Scientist: The target is a bacterial ClpX-type ZB domain-containing protein: MNSPNEDDWRITGQEKYLDGAVLELREYFPPSAEWEHDHCEFCWSKFCRSNEAECLHEGYVTEDGKHWICSNCFKDFQDRFHFSLKQI

The starting nanobody, numbered sequentially along its chain, is: QVQLVESGGGLVQAGGSLRLSCAASGFIEHIIVYNWFRRAPGKEREFVAAIDVGNGKTFYTDSVQGRFTISRDHAKNTVSLQMNSLRPEDTAVYYCAAKELLDGRTVIYWGQGTRVTVSA

Predicted complex (target, then binder):
Amino acid sequence: MNSPNEDDWRITGQEKYLDGAVLELREYFPPSAEWEHDHCEFCWSKFCRSNEAECLHEGYVTEDGKHWICSNCFKDFQDRFHFSLKQI
Amino acid sequence: QVQLVESGGGLVQAGGSLRLSCAASGFIEHIIVYNWFRRAPGKEREFVAAIDVGNGKTFYTDSVQGRFTISRDHAKNTVSLQMNSLRPEDTAVYYCAAKELLDGRTVIYWGQGTRVTVSA
Repeated sequence: MNSPNEDDWRITGQEKYLDGAVLELREYFPPSAEWEHDHCEFCWSKFCRSNEAECLHEGYVTEDGKHWICSNCFKDFQDRFHFSLKQI
Repeated sequence: QVQLVESGGGLVQAGGSLRLSCAASGFIEHIIVYNWFRRAPGKEREFVAAIDVGNGKTFYTDSVQGRFTISRDHAKNTVSLQMNSLRPEDTAVYYCAAKELLDGRTVIYWGQGTRVTVSA
């Protein structure tokens, strides 16, 4: 079992663009009708609108809408990446 | 666009070896990592191995550590998975996947998969 901080296969340099990110928990909606799905930045789990198996329907997204993070990876990496949640 | 095509799957007896290949084509200059995943019958897709394009660091799931080796041939734009000491529980469809980071956005590309069957 690799630690989530050093030898975790999910971490491939995301610190360069995600460290300190402000995230919001959202229901997944793609940016346009032609955009079918996104993937978790860490574990590559699929976000989509369909009812197919293994499709995630909510997660944490960056303010610019470009990066999605599943709930499991948010819990595992929140402290390492200094993630904060957007406040009401 | 990036296209990934896996090859090298097949039927092999337990204890045997196979080498899977993943040919990457298209606009691959911004790929930062290649992964192999697998899906066994009736099970969820699971991580197998990864290679970081920039520094060459490799990662393996525990059940394949010491038996599988991921490598990348930059000149041929291929990623390989050498699978030694195969076991029946390694039976699965193996998928190559790649992560692109371009202009602050990431995209995951998936191959269609290659089937590996390990008989007792």

Colleague: All structures and binding changes here are computational predictions, not laboratory measurements.

Scientist: What do N35S and K99Q do? Binder Asn35 and Lys99 both rest against target Trp44, and Lys99 also forms a salt bridge and a hydrogen bond with target Glu41.

Colleague: The pair is predicted to be deleterious. No reliable binding mode emerges. Losing the lysine's charge may matter, but the mutations cannot be separated.

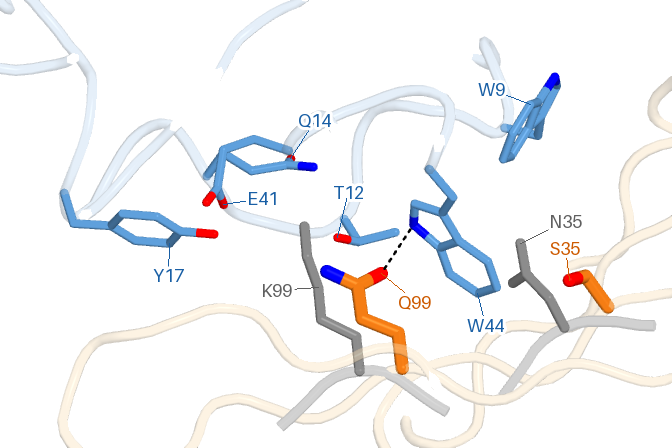
N35S and K99Q near target Glu41 and Trp44, with old side chains gray, new ones orange and target residues blue. The close-ups each come from a single predicted structure, whose polar contacts are dashed; the text goes by what most predictions agree on, which may be fewer bonds.

Scientist: And D103N, in CDR3? Asp103 has no consistent target contact.

Colleague: It is predicted to be neutral, so the starting design remains the incumbent. Asn103 only grazes target Lys66, probably too peripheral to matter, although binder Trp110 gains packing against target His39.

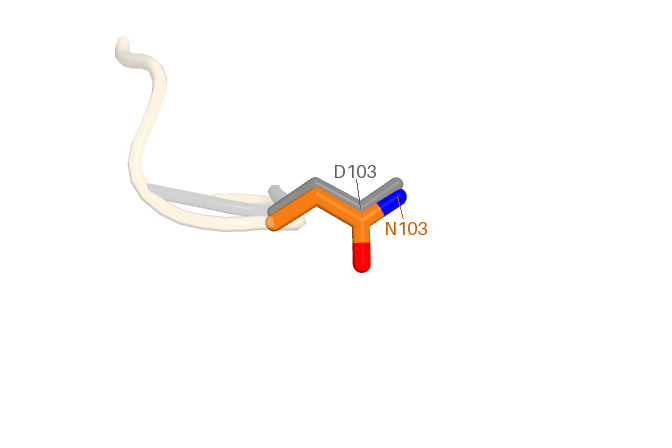
D103N, with no target residue close enough to show.

Scientist: What about F59R with T106Y? Phe59 in CDR2 lies against target Asp7, Asp8 and Trp9; Thr106 in CDR3 touches target Tyr17 and hydrogen-bonds to Glu41.

Colleague: Predicted affinity is much lower. The binder cannot be placed confidently, so contacts cannot say which mutation is responsible.

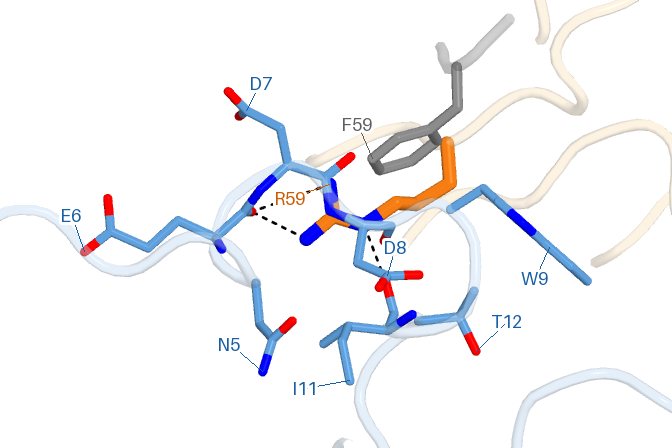
F59R beside target Asp7, Asp8 and Trp9.

Scientist: Suppose T106Y comes with K99I, replacing both binder residues that bond to target Glu41?

Colleague: That is expected to reduce affinity sharply. Again there is no dependable pose. Isoleucine cannot pair with the carboxylate, and tyrosine may crowd it.

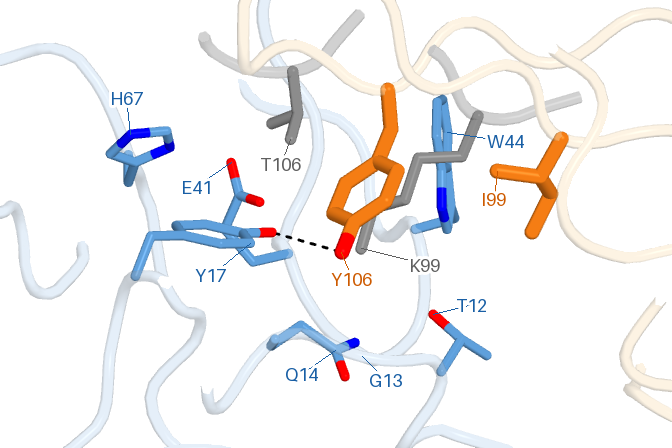
K99I and T106Y near target Tyr17, Glu41 and Trp44.

Scientist: How do L101F and G104N fare in CDR3? Leu101 touches target Tyr17, and the Gly104 backbone hydrogen-bonds to target His67.

Colleague: The modelled interface improves, making this the incumbent. Phe101 stays against Tyr17, while Asn104 keeps the backbone bond and adds a side-chain bond to His67. Aromatic packing, the added bond or both could help.

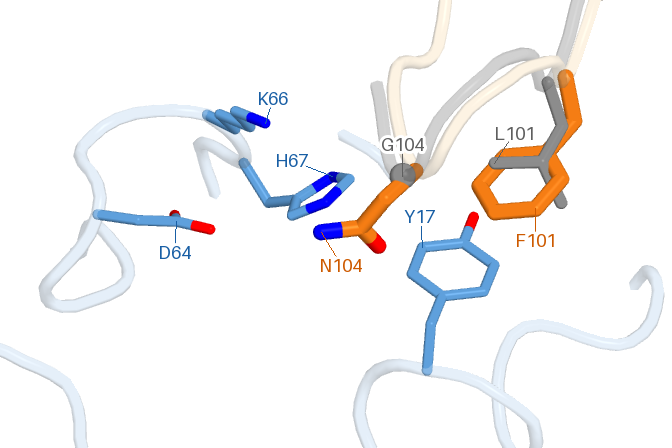
L101F and G104N with target Tyr17 and His67.

Scientist: On that background, what about N35V, where CDR1 meets target Trp44?

Colleague: It is predicted to be beneficial and carries forward. Val35 contacts target Trp9 as well as Trp44. Reaching both rings apparently outweighs binder Lys99 losing its bond to the target Glu41 backbone.

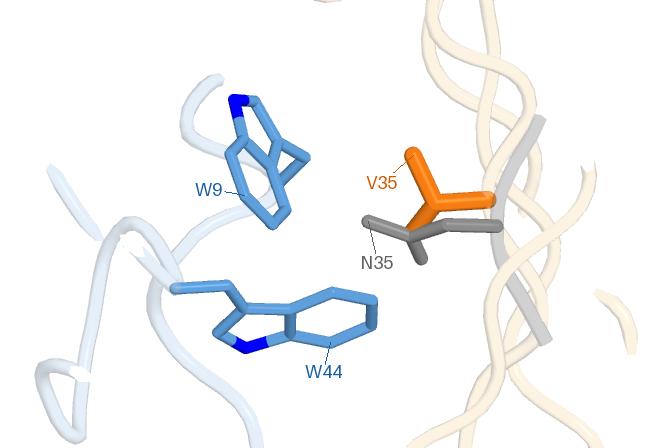
N35V beside target Trp9 and Trp44.

Scientist: And nearby V33L? Val33 sits against target Thr12 and Trp44.

Colleague: Predicted affinity is lower. Leucine keeps both partners, but binder Lys99 loses a bond to target Tyr17, and binder Thr106 loses packing against target Glu41. The extra bulk may nudge CDR3.

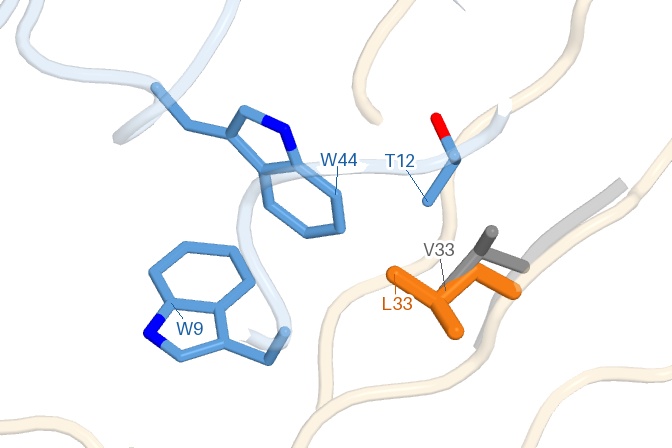
V33L near target Thr12 and Trp44.

Scientist: What happens with K57R and K99Y? In the incumbent, Lys57 bonds to the target Glu6 backbone, while Lys99 bonds to target Thr12 and Tyr17 and lies along Trp44.

Colleague: This design is predicted to be strongly deleterious. Its placement is uncertain; a rigid ring may fit poorly where the flexible Lys99 reaches polar partners.

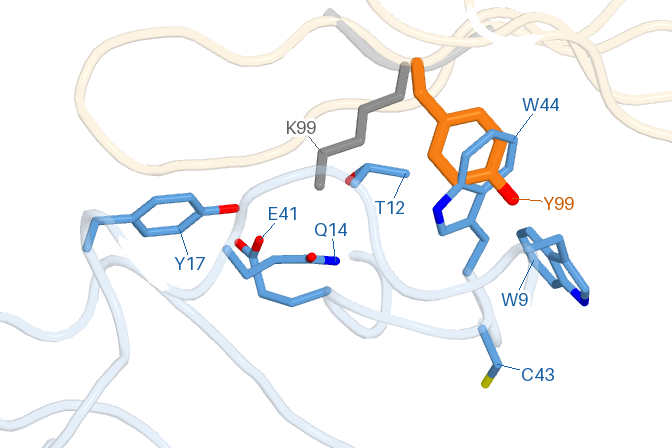
K99Y laid onto the earlier design's pose, near target Thr12, Tyr17 and Trp44.

Scientist: What about T106N alone? Thr106 now touches and hydrogen-bonds to target Glu41.

Colleague: The modelled interface deteriorates. Asn106 bonds to target Tyr17 and Glu41 but loses the packing, and binder Lys99 switches from Tyr17 to the Glu41 backbone. Extra hydrogen bonding seemingly cannot replace threonine's fit.

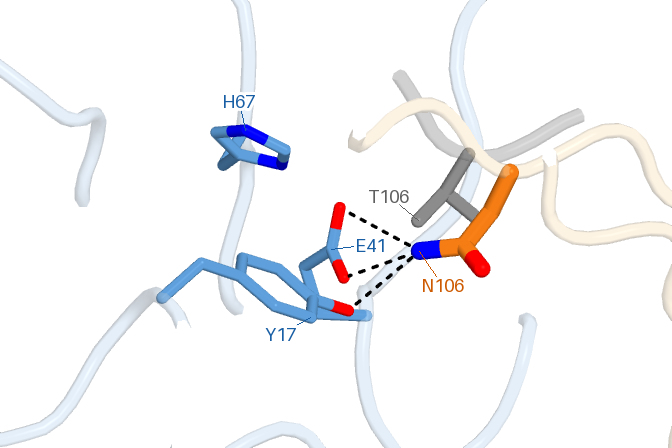
T106N with target Tyr17 and Glu41.

Scientist: And F101K with N104S? Phe101 contacts target Tyr17, and the Asn104 backbone bonds to target His67.

Colleague: Predicted affinity is far lower. Both contacts survive, though binder Lys99 makes the same switch. Lysine may be a poorer partner for the tyrosine ring, but serine could contribute too.

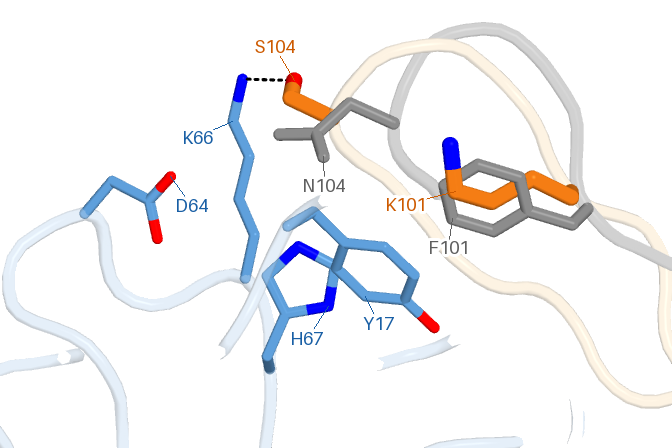
F101K and N104S near target Tyr17 and His67.

Scientist: How about I32T and K99T? Ile32 only brushes target Thr12, whereas Lys99 engages target Thr12, Tyr17 and Trp44.

Colleague: They are expected to reduce affinity greatly. The binder sits differently, with Thr32 making no stable contact and Thr99 just reaching target Cys43. Threonine is probably too short to replace lysine.

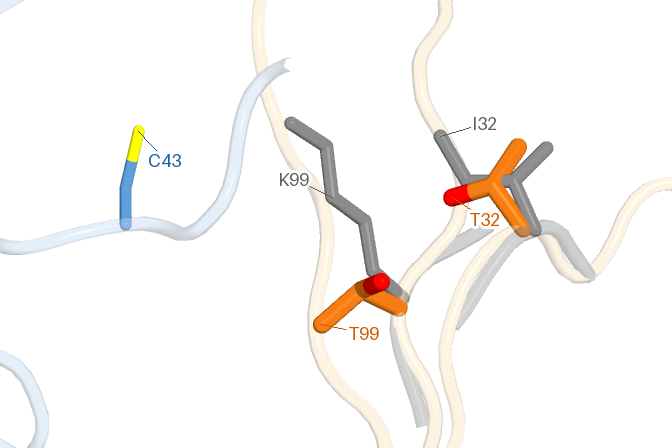
I32T and K99T with target Cys43, the old binder laid onto the new pose.

Scientist: What do A97V and A98I do at the base of CDR3? Ala97 rests on target Trp44, which Ala98 scarcely reaches.

Colleague: The modelled interface deteriorates severely. Val97 still meets Trp44, while Ile98 has no lasting contact. Binder Val35 loses target Trp9, and binder Lys99 again abandons target Tyr17, suggesting that bulk here disturbs the surrounding fit.

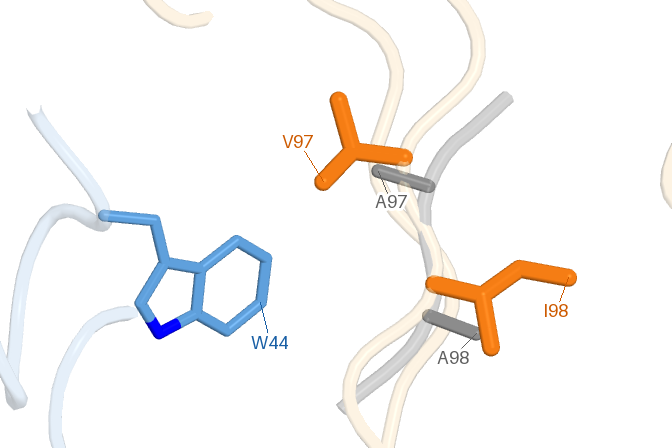
A97V and A98I beside target Trp44.

Scientist: Suppose V33L accompanies F101W? Val33 contacts target Thr12 and Trp44, and Phe101 target Tyr17.

Colleague: The combination is predicted to be deleterious. Both positions keep their partners, but the losses seen with V33L alone recur, so tryptophan apparently fails to compensate.

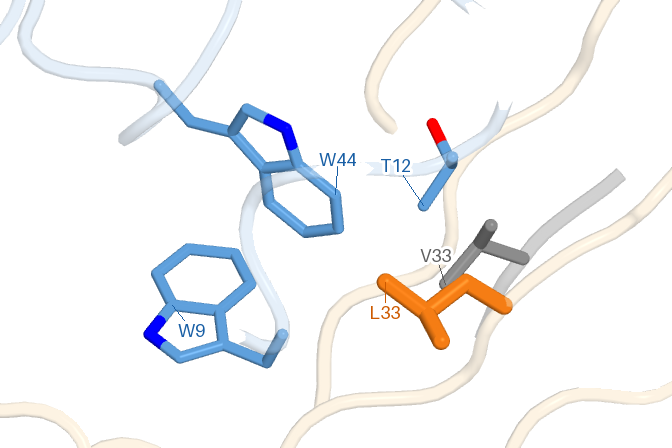
V33L with target Trp9, Thr12 and Trp44.

Scientist: And F101L alone, returning leucine to the spot against target Tyr17?

Colleague: Predicted affinity is lower. Leu101 only skims Tyr17, and new contacts from binder Lys99 and Arg105 do not make up for it. This isolates a benefit of phenylalanine, plausibly ring-to-ring packing.

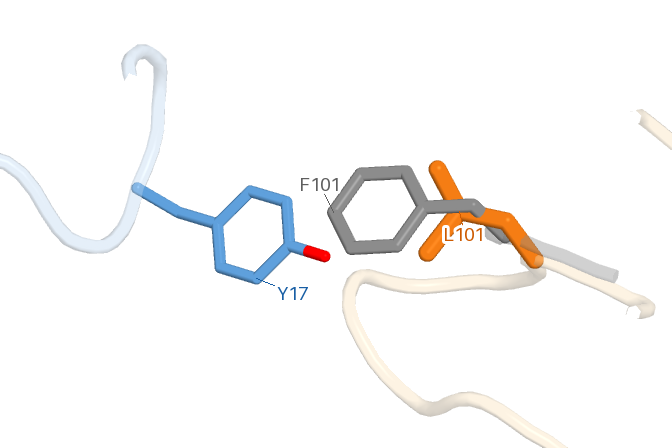
F101L beside target Tyr17.

Scientist: What about N104G with I108V? The Asn104 backbone bonds to target His67, and Ile108 lies against target His39 and Trp44.

Colleague: That is expected to reduce affinity. Gly104 hardly contacts His67, while Val108 keeps both partners. A looser loop or a smaller nonpolar surface could be responsible.

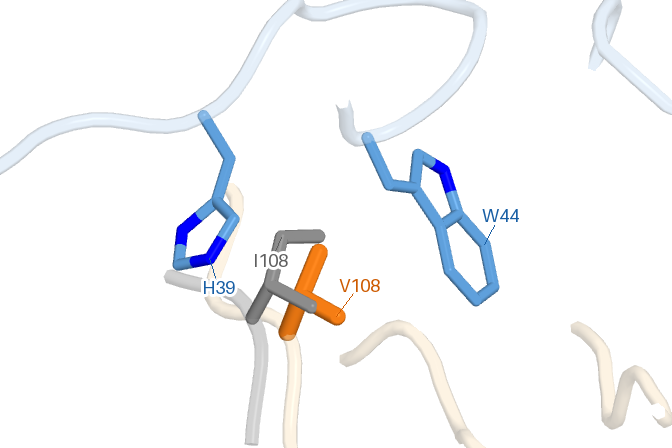
I108V near target His39 and Trp44.

Scientist: How does F59H fare with K99T? Phe59 rests against target Asp7, Asp8 and Trp9, while Lys99 bonds to target Thr12 and Tyr17 and touches Trp44.

Colleague: This design is predicted to be highly deleterious. The binder shifts to another pose, where His59 has no consistent target contact and Thr99 only grazes Trp44. The shift echoes the other K99T design, suggesting that lysine's reach matters, though F59H may contribute.

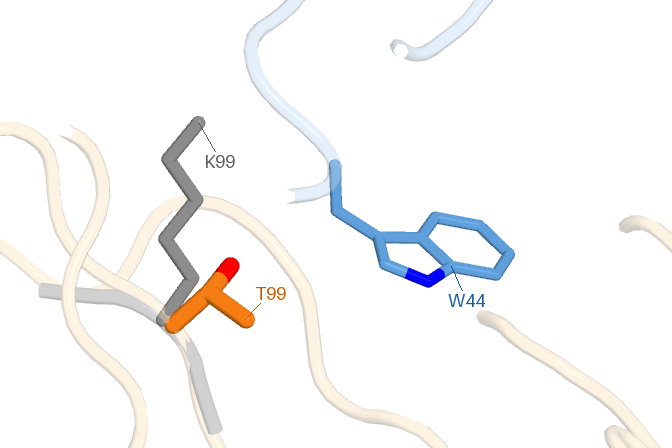
K99T with target Trp44, the old binder laid onto the new pose.

Scientist: And N104G with T106S, changing the residues bonded to target His67 and Glu41?

Colleague: The modelled interface deteriorates. Glycine again loses the His67 bond, and Ser106 bonds to target Tyr17 instead of Glu41. Threonine's methyl may help orient its hydroxyl, though this pair cannot establish that.

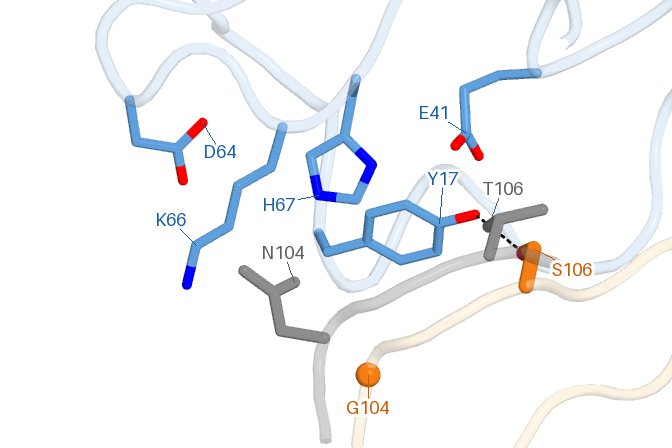
N104G and T106S near target Tyr17, Glu41 and His67.

Scientist: What do V35R and F59R do? Val35 touches target Trp9 and Trp44; Phe59 covers target Asp7, Asp8 and Trp9.

Colleague: Together they are expected to enhance affinity, giving a new incumbent. Arg35 keeps both tryptophan contacts and hydrogen-bonds to the target backbone at Trp9, Arg10 and Phe42. Arg59 lies against Asp7 and Trp9 and bonds to the target backbone at Asp7, Asp8 and Ile11. Arginine's long stem probably preserves packing while its tip reaches loop carbonyls. Neither mutation is isolated, but the earlier F59R result may reflect T106Y or the absence of Arg35.

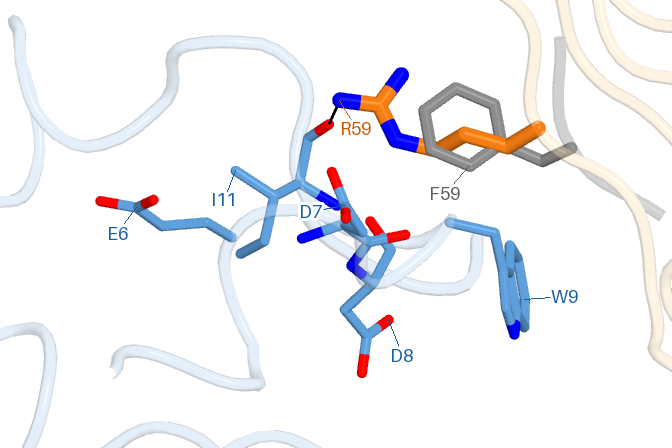
F59R beside target Asp7, Asp8, Trp9 and Ile11.

Scientist: Which design ranks highest overall?

Colleague: That one, carrying N35R, F59R, L101F and G104N, with predicted affinity far higher than the start's and a confidently modelled interface: QVQLVESGGGLVQAGGSLRLSCAASGFIEHIIVYRWFRRAPGKEREFVAAIDVGNGKTRYTDSVQGRFTISRDHAKNTVSLQMNSLRPEDTAVYYCAAKEFLDNRTVIYWGQGTRVTVSA

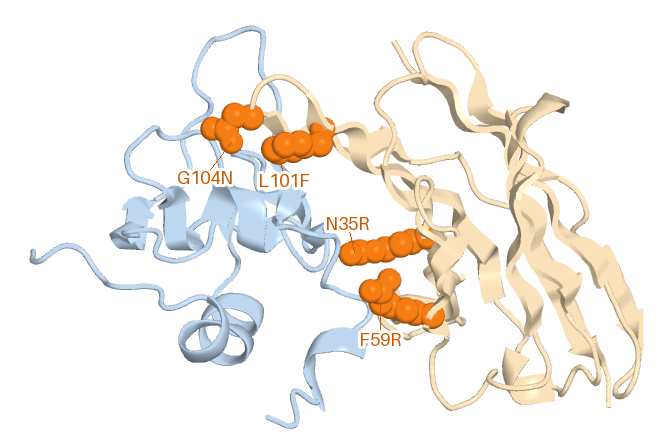
The final complex, with target pale blue, binder pale orange and side chains differing from the start as orange spheres.

Scientist: So what does this target want from a binder?

Colleague: The predictions favor enclosing target Trp9 and Trp44. Binder Arg35 and framework Phe37 contact both, Phe47 meets Trp9, and Val33, Ala97, Lys99 and Ile108 surround Trp44. They favor arginines together at binder positions 35 and 59 to bond to the target's loop backbone, lysine at 99 to reach target Thr12 and Tyr17, phenylalanine at 101 against Tyr17, asparagine at 104 beside His67, and threonine at 106 against Glu41. They disfavor added bulk at 33 or at 97 and 98 together, and every design replacing Lys99 or Thr106 ranks lower, although Lys99 never changes alone.